# Mutating an antibody Fv against a rhodanese domain-containing protein

The target is a rhodanese domain-containing protein from an unclassified Microbacterium.

Target sequence: MSDTATVPVVSIEDVEGFIADGSRTIVDVNSAERYAEGHVPGALHVDKTNLEAELPADRSAGLVFYCGGPTCQAAPNAARVAASIGYENVAVLSAGISGWTESGKPVETA

Starting Fv, numbered sequentially along each chain: VH: EVQLVESGGGLVQPGGSLRLSCAASGFHSGRGWLHWVRQAPGKGLEWVAYINTKGPETDYADSVKGRFTISADTSKNTAYLQMNSLRAEDTAVYYCSRSVIFTRGHKTLLYWGQGTLVTVSS VL: DIQMTQSPSSLSASVGDRVTITCRASQAIDNNLAWYQQKPGKAPKLLIYAASRLFSGVPSRFSGSGSGTDFTLTISSLQPEDFATYYCQSTYGNYTFGQGTKVEIK

Co-folded model of the target and the binder:
């Protein structure tokens, strides 16, 4: 058995570029409480159980999913679901919000 | 750590030219909107120009249109401000700044360099 | 072009005072407004974006309010380190700055 969808991984540096140029939609699939405590600037909070209703309607939009950190599976799983429903360009920030903040990157609160 | 460093300032006569550079480290400086903002001695901040290297899109303040040109070299992580036909009123500290896109698309100047002084005087 | 009119141009206040600075846009800009602090010889620093959202790490004594054309920056209890010049900026259209407000500590 194999997973037929291998989700690309992006670096913290890649995501810093994306929040500067708006070329990707950053999607936080953490809890609403964790999102409010600190998220990647401009990140959309999306309930991982309601992806189709909450993701941008434009399926050609580039999406980057993240959750807590490298061991969190919510973001890879959300990316696979998004790909399965027609999103053409999905990726994961595997470092998560933990890696982002540990690298001294800016956060947005509330 | 993200850093922006301006260079190329100095003393120039009216009608002269200078090229300012803004070197970036800690991220891809050729992405997003890079701005030049100036401040004349004892005066307030004045937005001068921006560039978005994707596509590319530029805009200028009326006070510098036709005289200043903003550009970027993504291979060097560097942006430039070419200043021609300089006038005494262009005397200022020139900052480069880089925006970040916050929630609901709020493009806001978060990263600033320390500035480079341009003096236009006979 | 959007013009930003900031007032007052300067003020003097004591440590502990509540300070209020206003900014008016020449046309509606929704909440597309930022506030910056600048100390002598230094680059500006972001305080508030989207009119009312406090940037991470900025002290909670700073707050912003308003939408449309009228905006306010408030320092609830002025501290000695708040001696600085404050600027509003439209982030709608042409990125115009207000003229600045110099805050002097008595």
């Amino acid at each position: 058995m194999s997973d037929t969808a291998t989700v690309p991984v992006v670096s913290i540096e890649d995501v810093e570029g994306f929040i500067a140029d708006g070329s990707r939609t950053i999607v936080d699939v953490n809890s609403a409480e964790r999102y409010a405590e600190g998220h990647v600037p401009g990140a959309l909070h999306v309930d991982k159980t309601n992806l189709e209703a909450e993701l941008p309607a434009d399926r050609s939009a580039g999406l980057v999913f993240y959750c807590g950190g490298p061991t969190c599976q919510a973001a890879p799983n959300a990316a696979r679901v998004a790909a399965s429903i027609g999103y053409e360009n999905v990726a994961v920030l595997s470092a998560g919000i933990s890696g982002w903040t540990e690298s001294g990157k800016p956060v947005e609160t509330a | 750590e993200v850093q922006l460093v301006e260079s190329g300032g100095g003393l120039v006569q009216p009608g002269g030219s200078l090229r300012l550079s803004c070197a970036a480290s800690g991220f891809h400086s050729g992405r997003g909107w890079l701005h030049w903002v100036r401040q004349a001695p004892g005066k307030g901040l004045e937005w001068v120009a921006y560039i978005n290297t994707k596509g590319p899109e530029t805009d200028y303040a009326d006070s510098v249109k036709g005289r200043f040109t903003i550009s970027a070299d993504t291979s060097k992580n560097t942006a430039y401000l070419q200043m021609n036909s300089l006038r005494a009123e262009d005397t200022a500290v020139y900052y480069c700044s880089r925006s970040v896109i916050f929630t609901r698309g709020h493009k806001t100047l978060l990263y600033w360099g320390q500035g480079t002084l341009v003096t236009v005087s006979s | 072009d959007i013009q930003m009119t900031q007032s007052p141009s300067s003020l003097s206040a004591s440590v502990g005072d509540r300070v209020t600075i206003t900014c008016r846009a020449s046309q509606a800009i929704d909440n597309n407004l930022a506030w910056y602090q600048q100390k002598p010889g230094k680059a500006p620093k972001l305080l508030i974006y989207a009119a009312s959202r406090l940037f991470s790490g900025v002290p909670s004594r700073f707050s912003g309010s308003g939408s449309g054309t009228d905006f306010t920056l408030t320092i609830s209890s002025l501290q000695p380190e708040d001696f600085a010049t404050y600027y509003c900026q439209s982030t709608y259209g042409n990125y115009t700055f207000g003229q600045g407000t110099k805050v002097e500590i008595k």

All structures and binding effects here are computed rather than measured.

## Round 1: VH F27M

Problem: Can I order VH F27M without worrying about losing binding?

Solution: Yes, binding is predicted to improve. In CDR-H1, F27 rests against target E16, whereas M27 only grazes target E13. Elsewhere, VH I101 gains packing against target I19, so flexible methionine may help the loops settle. The mutation joins the working design.

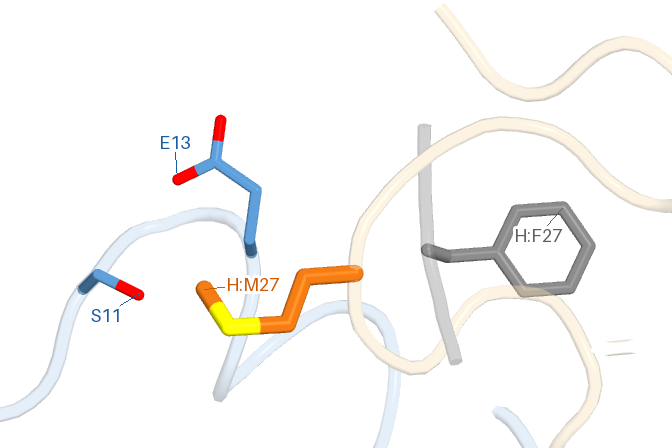
VH F27M near target S11 and E13, with the old binder overlaid on the new pose (old side chain gray, new orange, target residues blue). Only one of the repeated predictions is pictured each time, with dashes for its possible hydrogen bonds; some don't hold up in repeat predictions, and the text doesn't count them.

## Round 2: VH T103K/VL R53N

Problem: Does VH T103K/VL R53N retain, exceed or fall short of the working design's binding?

Solution: It falls far short in the prediction and is discarded. VH K103 keeps the backbone hydrogen bond to target E108 but loses threonine's additional one, instead packing against target G42 and E108 and bonding to the A110 backbone. VL N53 gives up arginine's salt bridge to target E108 and hydrogen bond to the T109 backbone. Weaker polar pairing around E108 may be responsible, through either mutation.

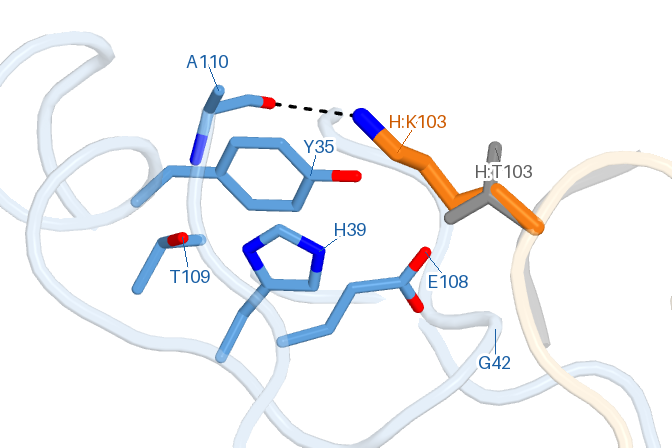
VH T103K with target Y35, H39, G42, E108, T109 and A110.

## Round 3: VL F55G

Problem: My colleague thinks VL F55G binds more poorly than the working design. What is your opinion?

Solution: Predicted binding is indeed much poorer. In CDR-L2, F55 lies against target P106, a favorable pairing of aromatic ring and proline. The glycine variant has no reliable pose, plausibly because that nonpolar surface is gone. F55 stays.

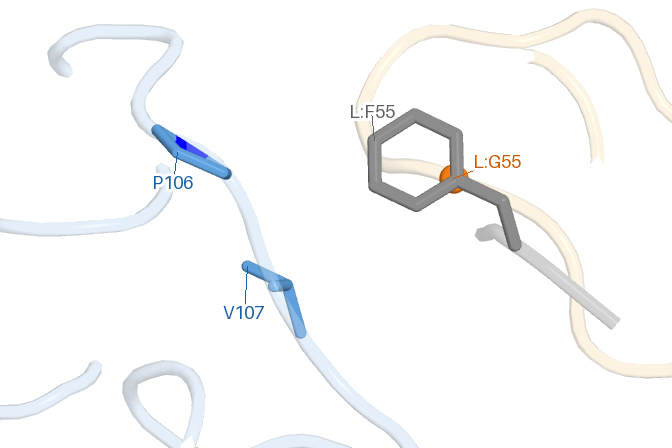
VL F55G with target P106 and V107.

## Round 4: VH R31S

Problem: Would you keep VH R31S or drop it?

Solution: Drop it; computed binding suffers badly. In CDR-H1, R31 packs against target G17, forms a salt bridge with D21 and hydrogen bonds to S23. Short, neutral serine probably cannot replace these contacts, and the variant's placement is uncertain.

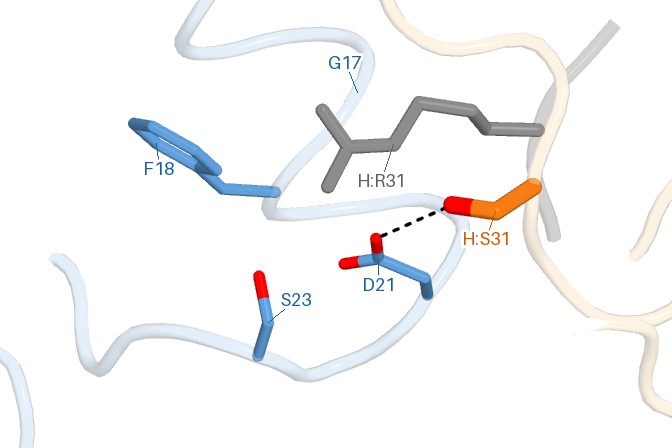
VH R31S with target G17, F18, D21 and S23.

## Round 5: VH Y111L

Problem: Does VH Y111L strengthen the hold on the target?

Solution: No, the modelled hold gets much weaker, with no dependable pose. Y111 in CDR-H3 only brushes target E16 and P106, so its contacts do not explain the loss. The ring may support the loop itself, and it is retained.

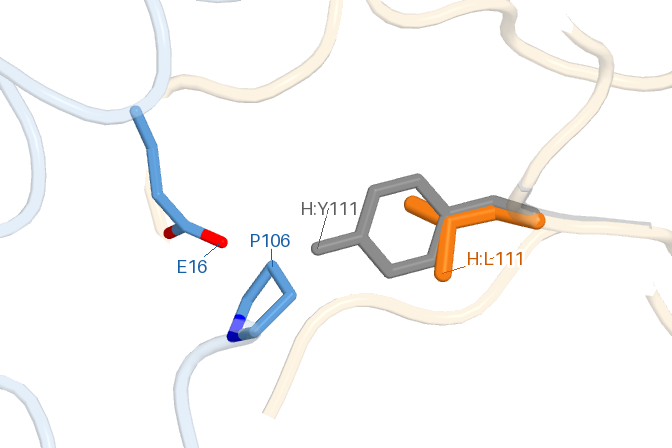
VH Y111L overlaid on the earlier pose, with target E16 and P106.

## Round 6: VH S99R/VL F55W

Problem: Does VH S99R/VL F55W help or hurt?

Solution: It hurts predicted binding severely and is set aside. VH S99 lightly touches target A20, while VL F55 sits against target P106. Both replacements are larger and might crowd the interface, but the resulting pose is uncertain and neither is tested alone.

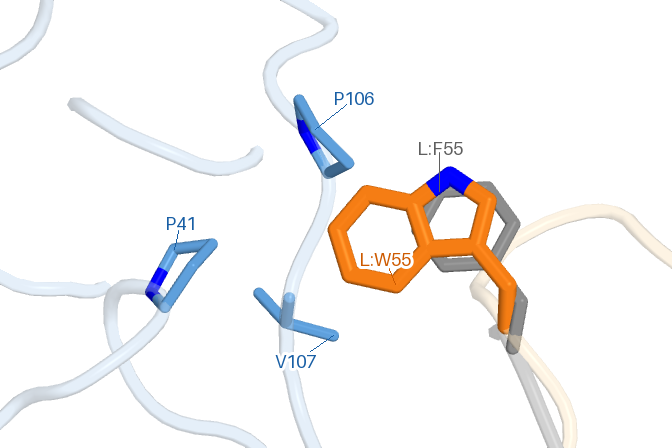
VL F55W with target P41, P106 and V107.

## Round 7: VH R31D/R98Q

Problem: Can I order VH R31D/R98Q and expect to preserve binding?

Solution: No, binding is expected to drop sharply, so both arginines stay. VH D31 puts a negative charge where R31 pairs with target D21, suggesting repulsion. VH R98 only skims target E16, G17 and A20, though losing its charge could also matter. No trustworthy pose emerges.

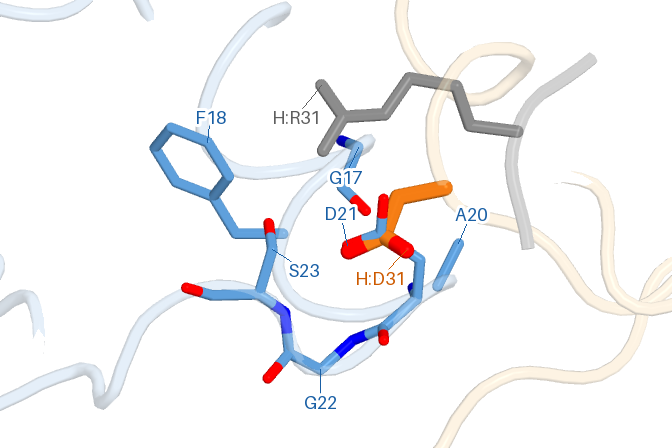
VH R31D overlaid on the earlier pose, near target G17, F18, D21 and S23.

## Round 8: VH K54R/T103A

Problem: Determine whether VH K54R/T103A retains, exceeds or falls short of the working design's binding.

Solution: Its computed binding falls far short, with no clear pose, and neither mutation is kept. K54 in CDR-H2 barely reaches target D21 and S23, and arginine preserves its charge. VH A103 lacks the hydroxyl available for bonding to target E108, making it the likelier cause, though this is not isolated.

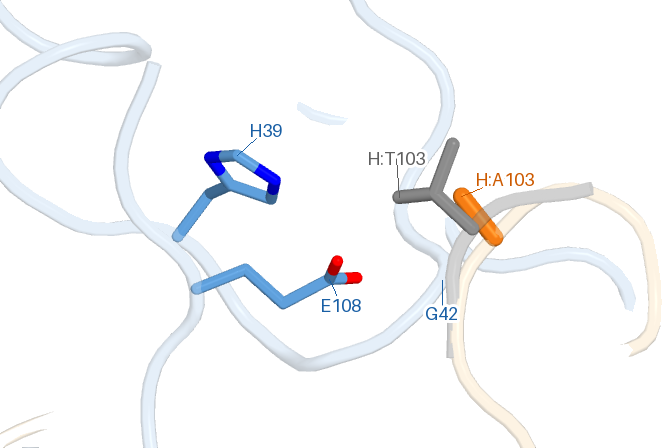
VH T103A overlaid on the earlier pose, with target H39, G42 and E108.

## Round 9: VH I101L

Problem: Does VH I101L weaken binding, as a colleague suspects, or not?

Solution: It does, greatly, according to the prediction. I101 in CDR-H3 makes a backbone-to-backbone hydrogen bond with target I19 and packs against I19, A20 and D21. Leucine is similarly hydrophobic but yields no convincing pose, suggesting that isoleucine's branching near the backbone matters. I101 remains.

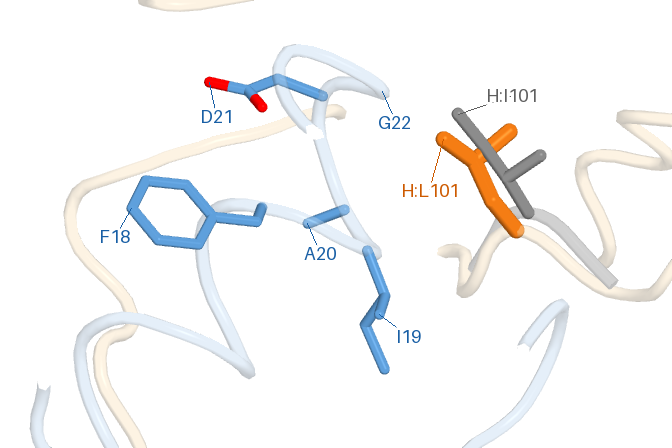
VH I101L with target F18 through G22.

## Round 10: VH R98N/VL Y49K

Problem: Would you keep or drop VH R98N/VL Y49K?

Solution: Drop it; predicted binding suffers heavily. VH R98 has only marginal contact with target E16, G17 and A20, while framework residue VL Y49 packs against and hydrogen bonds to target E108. Lysine could attract glutamate but may replace the ring poorly. The new pose is unreliable, and either mutation could be responsible.

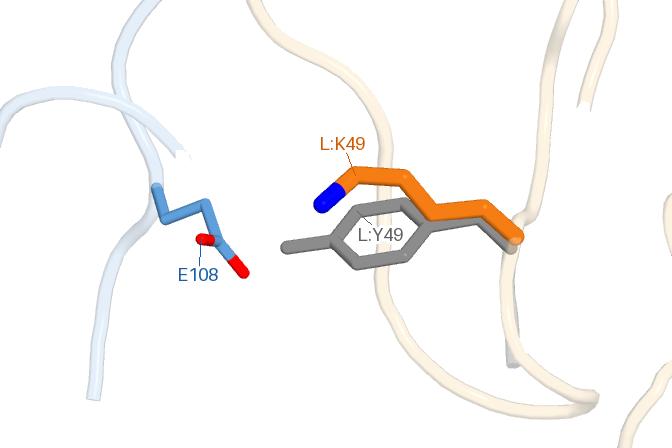
VL Y49K overlaid on the earlier pose, with target E108.

## Round 11: VH S29V

Problem: Does VH S29V strengthen the binder's grip?

Solution: Yes, it strengthens modelled binding and joins the working design. Neither residue at this CDR-H1 position contacts the target consistently, and VH I101 loses its packing against target I19. The contacts do not explain the gain; valine might favor a useful loop shape.

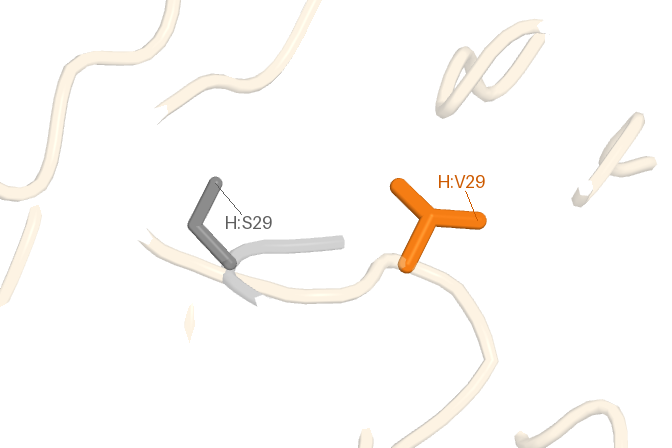
VH S29V, with the old binder overlaid on the new pose and no target residue close enough to draw.

## Round 12: VH F102I

Problem: Does VH F102I help or hurt?

Solution: It hurts computed binding greatly. F102 in CDR-H3 nestles against target P41 and E108, whereas the isoleucine variant cannot be placed with confidence. These target loops seem to prefer a broad, flat ring, so F102 stays.

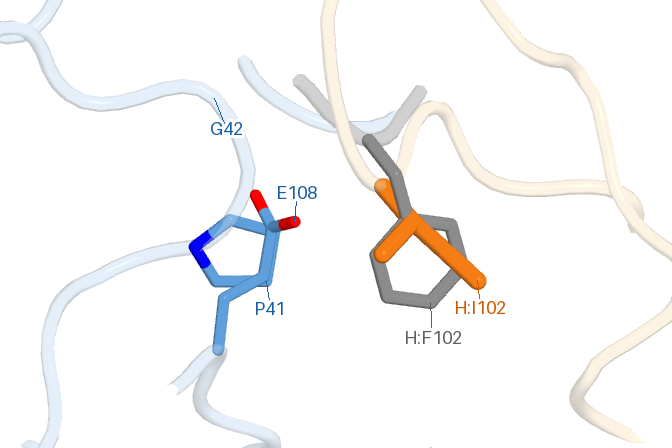
VH F102I overlaid on the earlier pose, with target P41, G42 and E108.

## Round 13: VH R31T

Problem: Can I order VH R31T without sacrificing binding?

Solution: No, binding is predicted to drop steeply. Threonine still packs against target G17 but loses the packing against F18 and D21, the D21 salt bridge and the S23 hydrogen bond. VH K54 now forms a salt bridge with target D21, apparently without compensating. As with serine, arginine's reach and charge seem to be missed. R31 remains.

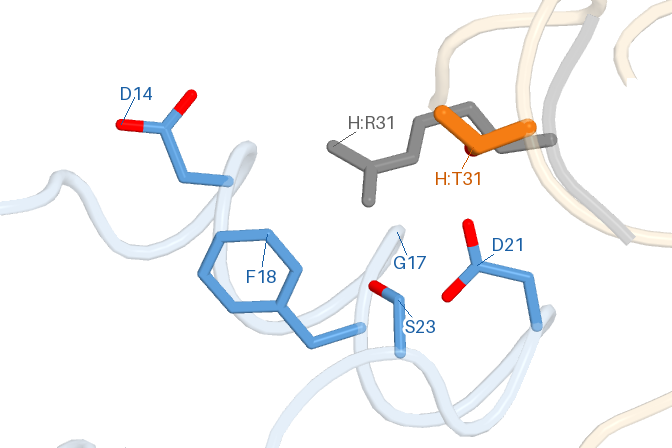
VH R31T with target D14, G17, F18, D21 and S23.

## Round 14: VH I101L

Problem: With VH V29 now present, does VH I101L retain, exceed or fall short of the working design's binding?

Solution: It again falls far short in the prediction and is dropped. Here VH I101 bonds to the target I19 backbone and packs against A20 and D21. Leucine once more leaves the pose uncertain, supporting a preference for isoleucine's shape.

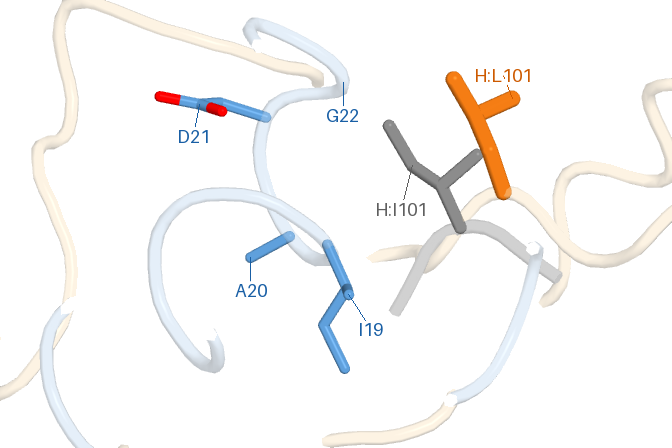
VH I101L with target I19, A20, D21 and G22.

## Round 15: VH T103S/VL S56A

Problem: My colleague thinks VH T103S/VL S56A binds more poorly than the working design. What is your opinion?

Solution: It is predicted to bind more strongly, and both mutations are carried forward. VH S103 keeps a hydroxyl and both the backbone and side-chain hydrogen bonding to target E108. VL A56 packs against target V107 as serine does. Alanine may suit that nonpolar neighbor better, but the contacts are unchanged and neither mutation can be credited alone.

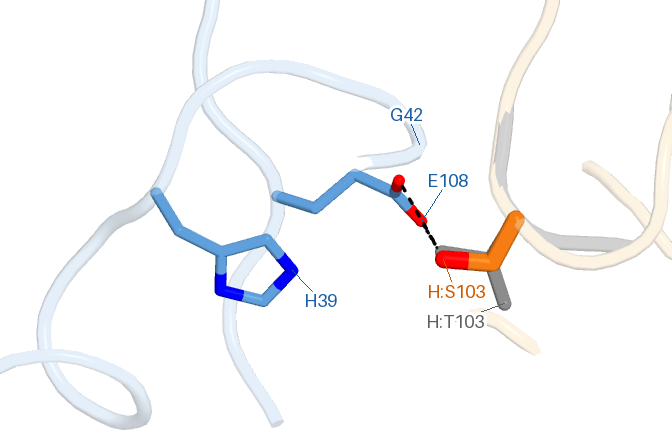
VH T103S with target H39, G42 and E108.

## Round 16: VH G32V

Problem: Would you keep VH G32V or drop it?

Solution: Drop it; modelled binding suffers severely, with no reliable pose. G32 in CDR-H1 just grazes target A20 and D21. Valine may crowd this spot or disfavor a backbone shape that glycine allows.

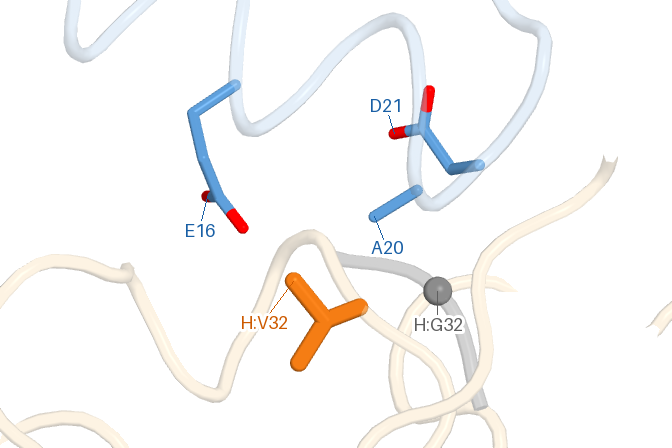
VH G32V overlaid on the earlier pose, with target E16, A20 and D21.

## The final design: VH F27M/S29V/T103S and VL S56A

This is the best design overall, and it is predicted to bind far better than the start, with a confidently modelled interface.

Final sequence: VH: EVQLVESGGGLVQPGGSLRLSCAASGMHVGRGWLHWVRQAPGKGLEWVAYINTKGPETDYADSVKGRFTISADTSKNTAYLQMNSLRAEDTAVYYCSRSVIFSRGHKTLLYWGQGTLVTVSS VL: DIQMTQSPSSLSASVGDRVTITCRASQAIDNNLAWYQQKPGKAPKLLIYAASRLFAGVPSRFSGSGSGTDFTLTISSLQPEDFATYYCQSTYGNYTFGQGTKVEIK

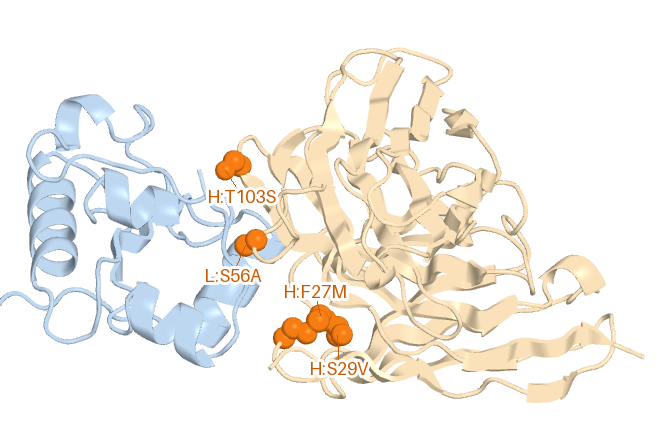
The final complex, with the target pale blue, the binder pale orange and side chains that differ from the start as orange spheres.

## What this target wants

Along the target helix, the predictions favor a long, positive arginine at VH 31 for target D21 and S23, and isoleucine at VH 101 against target I19 through D21. In the final model, VH R98 also forms a salt bridge with target E16.

On the target loops, they favor aromatic rings against prolines: VH F102 on target P41 and VL F55 on target P106, alongside nonpolar VH V100 and L110. Target E108 takes hydroxyls from VH S103 and VL Y49, while VL R53 bonds to the target T109 backbone and small VL A56 meets target V107.

Predicted gains come from the periphery, at VH 27 and 29, and from a pair of small changes that preserve contacts. The predictions argue against shortening VH R31, changing the branching of VH I101, enlarging VH G32, or removing the rings of VH F102, VH Y111 and VL F55.